User: A tyrosine on a strand is the lone aromatic residue of a binding site on a MazF family transcriptional regulator from a marine sediment metagenome. How does this minibinder meet that site?

Target: MELRRGHIISINKKEWQHSKSKPYRPALVVIEGKGEYTIAAPITHVKKRNKYCIEIHSPDDLVEGSLKYKVSYIKVNDTQPISNKSIRKIIGRINQEKIKEVLTILDEILEKKLIK

Starting binder: MTKEEVFKKADEIFEEYGSPESEREDFKKFLEDEIEFAEKEGKDLKSELSIILSAIETKLAKQQ

Structure prediction before any mutation:
């Protein structure tokens, strides 16, 4: 599986072992890793009161694939490493304008953390 | 940002959140691989490694 920035991926939650529900959750690839991890931001259909969440519309903001909901939100402030073993498949790809929005928000987050 | 600054910041994050040694080794290996790739490609280390460090911190903070 060849991942690139802007891919939307489906991931398994690792803590759900004996559950009847095995939810897959969409996430946005921010940095395709060169080992065991990919850096990804979760995607949710639940609007958050967080200025670091970016609204995406399916299909208007996608160049490939689709999301279950017409409106979804990228939780950029929750960007984190995920195990490559948890990635099930690529389900779409956002357009360049949305990628630029994500990177702008990431820059703001980094400034507040003083990691610059 | 130098390789030394990256690992100094990583160690500060690990100490703040008290992560297990095996997890620290996994993330340090990940950082080493990303630094090696960035140096091979002539990429600026600061922007991508800052994102990776921030992502590691976010993950460890959520584990508490």
């Amino acid at each position: 599986m060849e991942l690139r920035r802007g891919h939307i991926i489906s991931i398994n939650k690792k803590e759900w072992q004996h559950s009847k529900s095995k939810p897959y959750r969409p996430a946005l690839v921010v940095i395709e890793g060169k080992g065991e991890y990919t850096i990804a931001a979760p995607i949710t259909h639940v609007k958050k009161r967080n200025k670091y969440c970016i609204e995406i519309h399916s299909p208007d903001d996608l160049v490939e694939g689709s999301l279950k909901y017409k409106v979804s939100y990228i939780k950029v402030n929750d960007t984190q490493p995920i195990s490559n073993k948890s990635i099930r498949k690529i389900i779409g790809r956002i357009n360049q304008e949305k990628i630029k929005e994500v990177l702008t928000i990431l820059d703001e987050i980094l400034e507040k953390k003083l990691i610059k | 940002m130098t390789k030394e600054e990256v690992f100094k910041k990583a160690d500060e994050i690990f100490e703040e959140y008290g992560s297990p040694e095996s997890e620290r080794e996994d993330f340090k290996k990940f950082l080493e691989d990303e630094i090696e790739f960035a140096e091979k490609e002539g990429k600026d280390l600061k922007s991508e490694l800052s994102i990776i460090l921030s992502a590691i911190e976010t993950k460890l903070a959520k584990q508490q």

Advisor: The binder's helix 2 covers target Tyr37, while helix 3 lies across target Ile31, Ile39 and Leu110. All structures and effects here come from computation rather than experiment. Substitutions are always in the binder, and the contact partners named are the target's unless marked otherwise.

User: What does E34L+S54V do? Glu34 hydrogen-bonds to the target's Lys34 backbone, and Ser54 to Lys113.

Advisor: The predicted effect is strongly negative. Binder Leu34 only grazes the target, and Val54 rests against Leu110 and Lys113 without hydrogen bonding. Binder Thr58 also loses its bond to Lys113. Lost polar contacts may explain the drop.

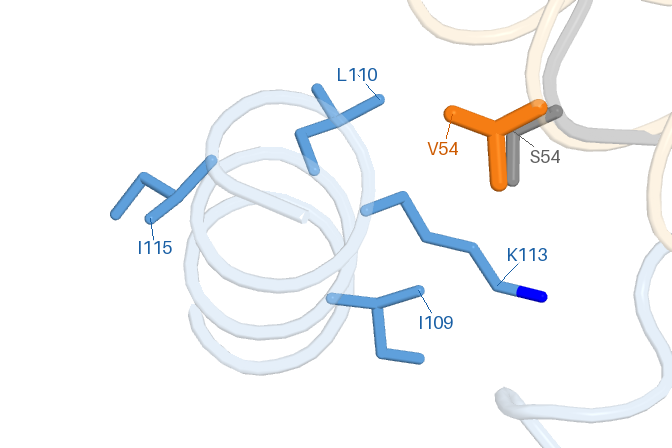
S54V near target Leu110 and Lys113, with the old side chain gray, the new one orange and target residues blue. These views use one predicted model apiece and draw its polar contacts as dashes; the text follows the consensus of the predictions, so the two can differ.

User: And E34Q+F37Y, where both original helix 2 residues lean on target Lys34?

Advisor: The predicted effect is positive, and this mutant becomes the running best. Gln34 hydrogen-bonds to the backbone of Glu32 and Lys34. Target Glu32 also gains a hydrogen bond from binder Tyr37 and a salt bridge with binder Lys43. The amide and hydroxyl probably suit this charged loop, though neither can be credited alone.

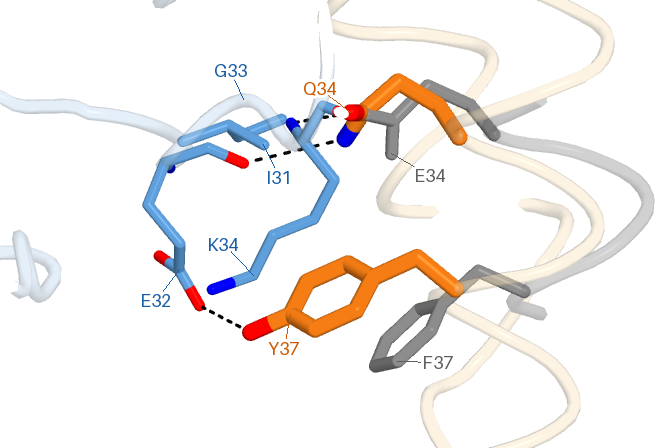
E34Q+F37Y beside target Glu32, Gly33 and Lys34.

User: What about adding S19A+F27R+E32N? Phe27 touches target Tyr37 and Pro81, while binder Ser19 and Glu32 have no lasting target contact.

Advisor: This has a positive predicted effect and is carried forward as the running best. Arg27 keeps Pro81 but leaves the tyrosine, Ala19 and Asn32 stay off the interface, and binder Lys59 gains Gln80. These contacts do not explain the improvement.

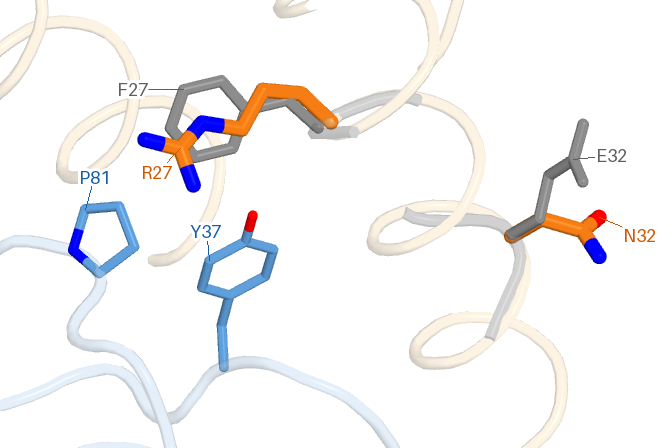
F27R+E32N, shown with target Tyr37 and Pro81.

User: In helix 3, Ile51 sits against target Ile31 and Leu106, and Lys62 pairs with Asp78. How does I51T+K62R fare?

Advisor: Its predicted effect is negative. Thr51 reaches the same partners, and Arg62 keeps the salt bridge but loses the packing against Asp78. A smaller, polar threonine may suit the hydrophobic patch less well.

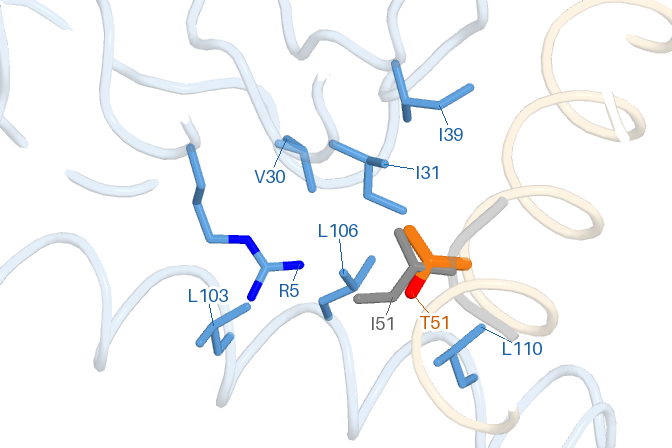
I51T among target Ile31, Leu106 and Leu110.

User: What happens with R27V+A55T? Arg27 touches target Pro81, and Ala55 nestles against Ile39, Thr79 and Gln80.

Advisor: A large negative effect is predicted. Val27 has no stable contact, Thr55 loses Ile39, and packing falls away at binder Glu48, Ser50 and Thr58. The branched threonine may lever helix 3 outward.

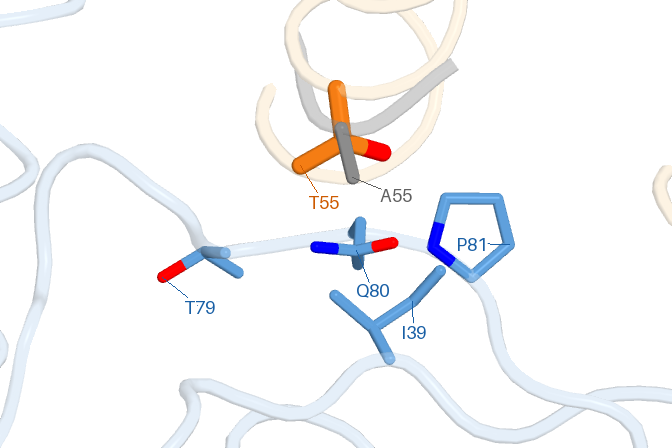
A55T facing target Ile39, Thr79 and Gln80.

User: Phe30 covers target Tyr37 and Ile39, and Ser54 bonds to Lys113. What of F30H+S54A?

Advisor: The effect is predicted to be negative. His30 keeps its partners, but Ala54 merely touches Lys113, and binder Glu48 loses a salt bridge to Arg5. Either the more polar ring or the missing hydroxyl could be responsible.

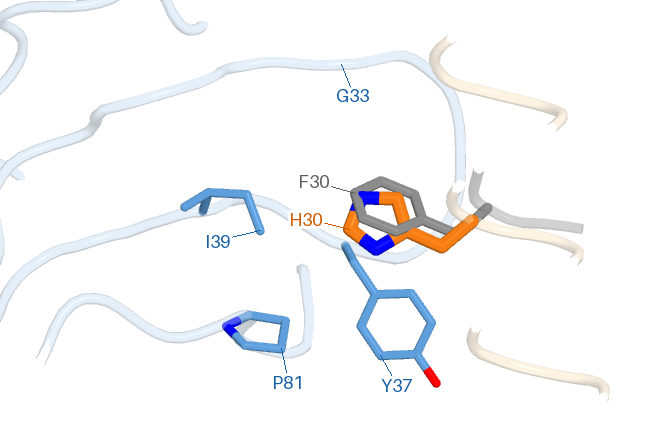
F30H next to target Tyr37 and Ile39.

User: How about R27M+F30Y+A55V, at positions that together cover target Tyr37, Ile39 and Thr79 through Pro81?

Advisor: The prediction is strongly negative, and the binder shifts. Met27 disengages, Tyr30 loses Ile39 and Val55 loses Thr79. Helix 2 gains contacts around target Lys34 while helix 3 sheds hydrophobic ones. Extra bulk at binder position 30 or 55 plausibly displaces it.

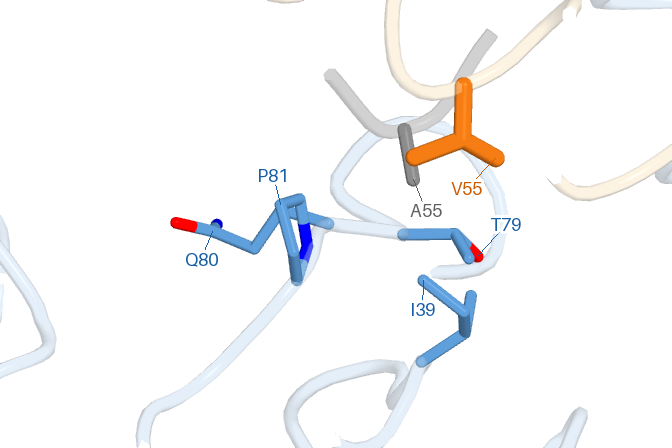
A55V with target Ile39, Thr79 and Gln80.

User: Asp26 hydrogen-bonds to target Tyr37, while Glu48 pairs with Arg5 and touches Ile31. What does D26N+E48A give?

Advisor: A strongly negative predicted effect. The binder cannot be placed reliably, so its new contacts are unknown. Alanine cannot form the salt bridge, a possible cause, though Asn26 also removes a charge.

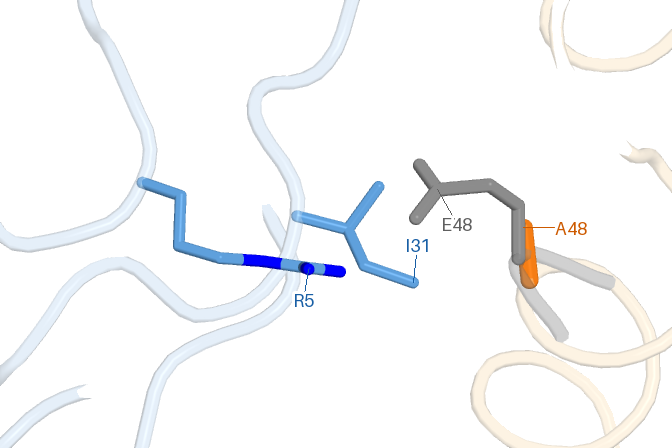
E48A near target Arg5 and Ile31.

User: And S54V+E57F? Ser54 bonds to target Lys113, while Glu57 only brushes Lys113 and Ile115.

Advisor: The predicted effect is strongly negative, with no dependable binding arrangement. Every replacement of Ser54 so far accompanies a decline, suggesting that its hydroxyl matters, although none is isolated.

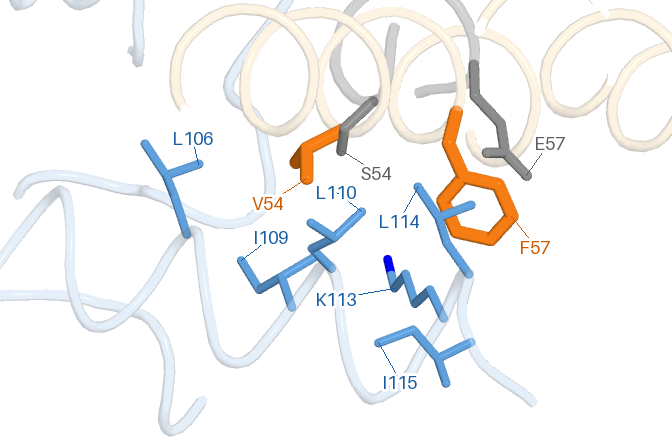
S54V+E57F beside target Leu110, Lys113 and Ile115.

User: What follows from F30V+I52M? Phe30 lies on target Tyr37 and Ile39, and Ile52 on Ile31 and Ile39.

Advisor: This mutant has a large negative predicted effect. Both new side chains hardly reach the target, and binder Gln34 loses its bond to the Lys34 backbone. Valine is probably too short to replace the ring, and flexible methionine may fit less snugly than isoleucine.

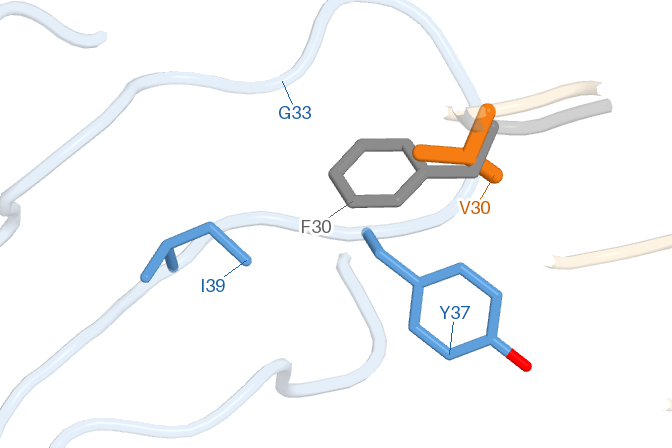
F30V opposite target Tyr37 and Ile39.

User: Glu48 meets target Arg5 and Ile31, and Glu57 skims Lys113 and Ile115. How does E48D+E57K compare?

Advisor: It comes out strongly negative in the prediction. Asp48 keeps its partners and Lys57 grazes Lys113, while binder Tyr37 loses its hydrogen bond to Glu32. Repulsion between the lysines might contribute, but the contacts explain little of so large a drop.

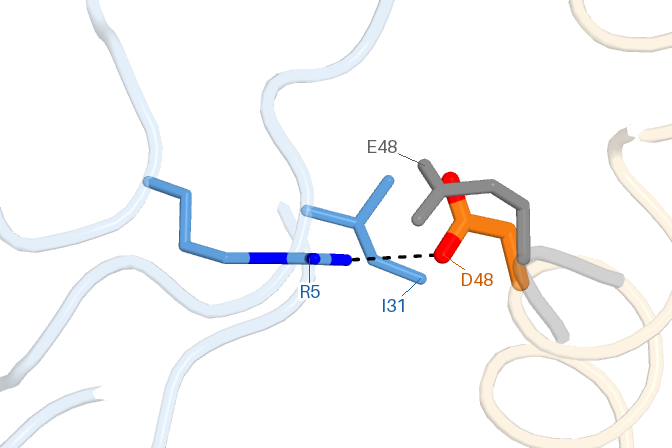
E48D alongside target Arg5 and Ile31.

User: What about R27F+E57D, with Arg27 resting on target Pro81 and Glu57 scarcely reaching Lys113?

Advisor: The predicted effect is about neutral, so the running best stays. Phe27 regains target Tyr37 and Asp57 forms a salt bridge with Lys113, while binder Lys59 loses Gln80. Arginine therefore seems dispensable at position 27, at least alongside Asp57.

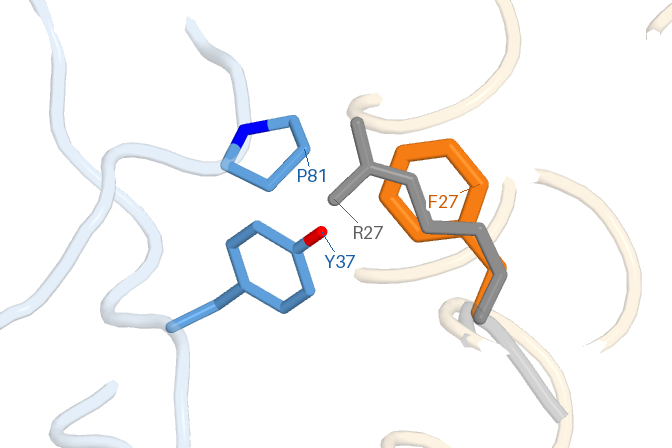
R27F by target Tyr37 and Pro81.

User: Binder Tyr37 bonds to target Glu32 and touches Lys34, Ser50 contacts Leu110, and Glu57 lies near Lys113. What does Y37H+S50A+E57D do?

Advisor: Here the predicted effect is negative. His37 keeps Lys34 but loses Glu32, Ala50 still meets Leu110, and Asp57 pairs with Lys113. The shorter histidine's failure to reach Glu32 is a likely cost.

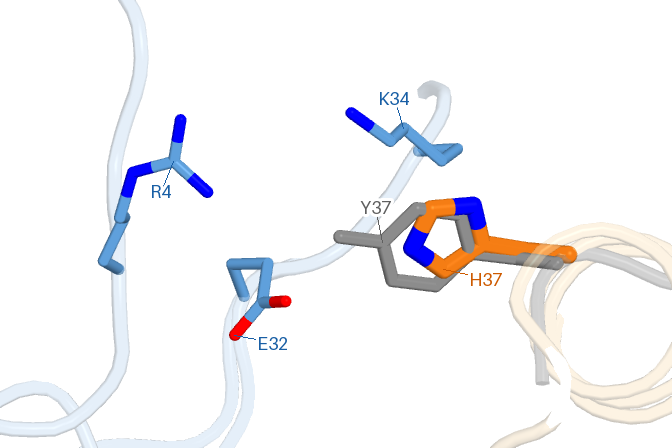
Y37H near target Glu32 and Lys34.

User: And Y37R+E57N, replacing that tyrosine on target Glu32 and Lys34, and that glutamate near Lys113?

Advisor: A strongly negative effect is predicted, even though Arg37 forms a salt bridge with Glu32 and Asn57 touches Lys113. Binder Gln34 and Ser54 lose backbone hydrogen bonding, and Ser50 leaves Leu110. The new charge pair apparently cannot offset the wider loosening.

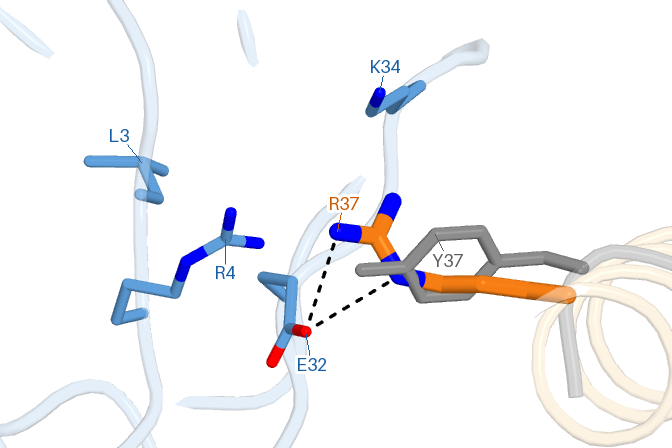
Y37R with target Arg4, Glu32 and Lys34.

User: How does I51L+A55S+I56V fare? Ile51 touches target Ile31 and Leu106, Ala55 meets Ile39, Thr79 and Gln80, and Ile56 grazes Pro81.

Advisor: Its predicted effect is large and negative. Leu51 adds Leu110, Ser55 trades Thr79 for Pro81, and Val56 stays marginal. Binder Glu48 and Ile52 lose Ile31, and Arg27 loses Pro81. Altered side-chain shapes may reseat helix 3.

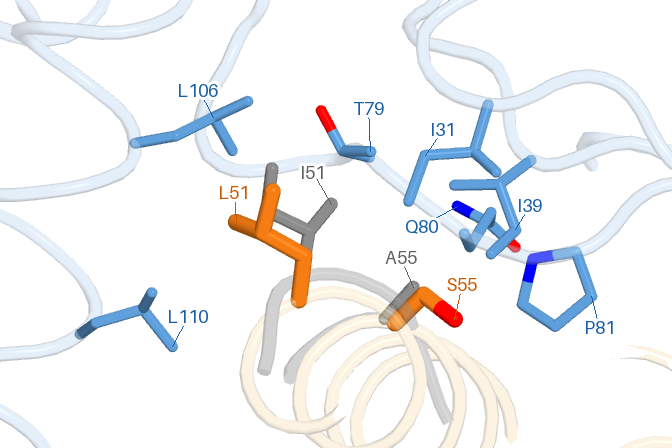
I51L+A55S among target Ile31, Ile39, Pro81 and Leu110.

User: Binder Tyr37 bonds to target Glu32, Ile52 covers Ile31 and Ile39, and Thr58 contacts Asp78 and Lys113. What of Y37D+I52Y+T58Y?

Advisor: The prediction is strongly negative and yields no trustworthy placement. Aspartate may repel target Glu32, and the new tyrosines may crowd the interface.

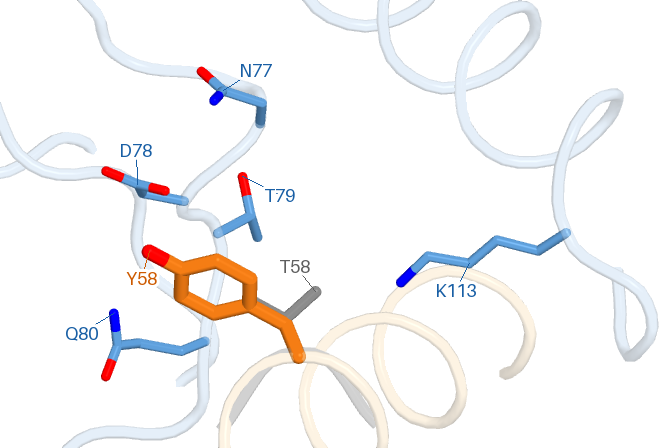
T58Y laid onto the running best's pose, near target Asp78 and Lys113.

User: Lys9 in helix 1 bonds to the target's Ile115 backbone, and Gln34 to that of Glu32 and Lys34. What happens with K9L+Q34M?

Advisor: Essentially no change is predicted, and the running best is kept. Leu9 only brushes Ile115, Met34 lies against Gly33 and Lys34, and binder Glu48 loses Ile31. The lost hydrogen bonds appear nonessential, perhaps because methionine's packing compensates.

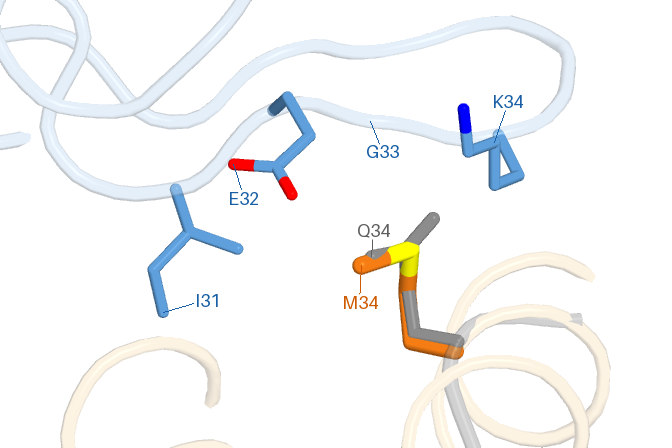
Q34M beside target Glu32, Gly33 and Lys34.

User: And D33R+Q34L? Asp33 skims target Lys34, in the loop whose backbone Gln34 bonds to.

Advisor: The predicted effect is strongly negative, leaving the binder's position uncertain. Arg33 may repel Lys34. Both Leu34 mutants fare badly, so branched leucine may also fit this loop less well than glutamine or methionine.

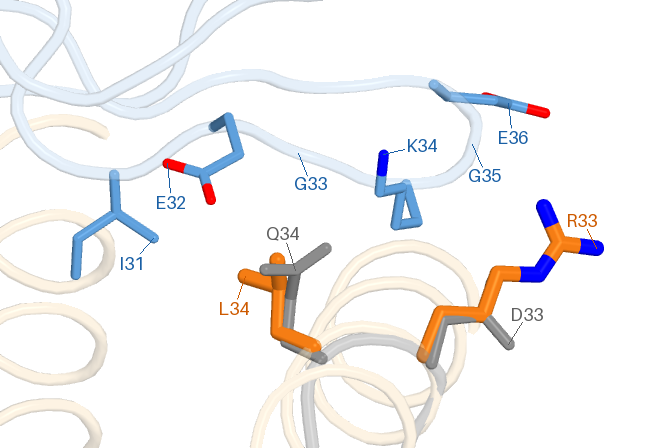
D33R+Q34L overlaid on the running best's pose, with target Ile31 through Glu36.

User: What does F30V+E57A give, with Phe30 on target Tyr37 and Ile39, and Glu57 at the fringe of Lys113 and Ile115?

Advisor: A large negative predicted effect, with no reliable model of the complex. Both Val30 mutants drop sharply, which points to the lost ring, though Ala57 may contribute.

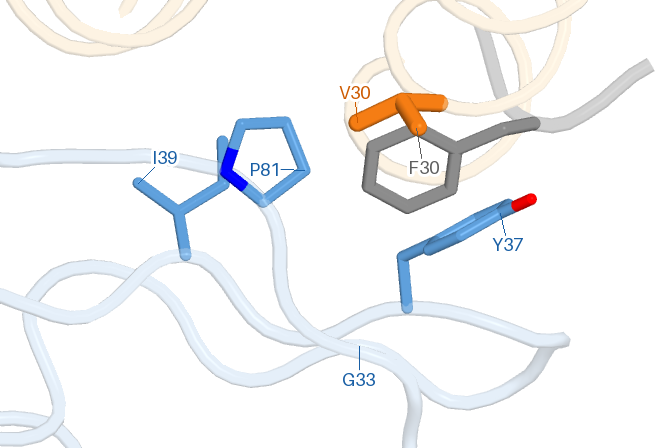
F30V with target Tyr37, Ile39 and Pro81.

User: Which design is best overall?

Advisor: The predictions favor the one carrying S19A+F27R+E32N+E34Q+F37Y, whose interface is modelled with confidence.

Its sequence: MTKEEVFKKADEIFEEYGAPESEREDRKKFLNDQIEYAEKEGKDLKSELSIILSAIETKLAKQQ

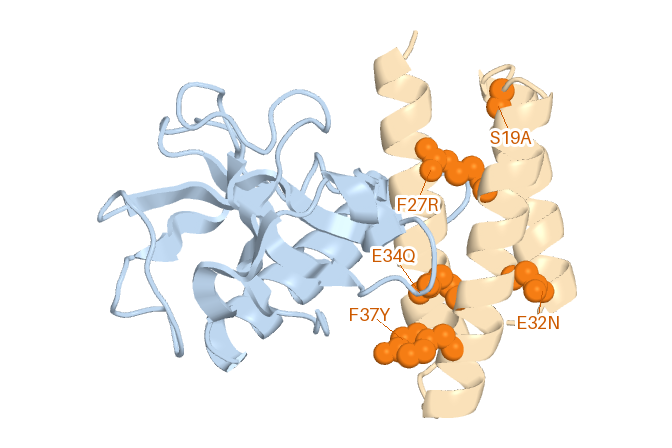
The whole final complex, with the target pale blue, the binder pale orange and side chains that differ from the start as orange spheres.

User: What does this target want from a binder?

Advisor: The predictions favor a closely fitted hydrophobic center: binder Phe30 over target Tyr37 and Ile39, binder Ile51 and Ile52 around target Ile31, and a small Ala55 against target Ile39, Thr79 and Gln80.

Around that center they favor polar partners: binder Tyr37 for target Glu32, Asp26 for target Tyr37, Glu48 for Arg5, Ser54 and Thr58 for Lys113, and Lys62 for Asp78. Binder position 34 appears to accept glutamine or methionine, and position 27 arginine or phenylalanine.

In the binder, they disfavor enlarging Ala55, shrinking Phe30, removing the Ser54 hydroxyl, replacing Tyr37 and putting leucine at position 34. Every mutant combines substitutions, so each of these preferences remains an inference.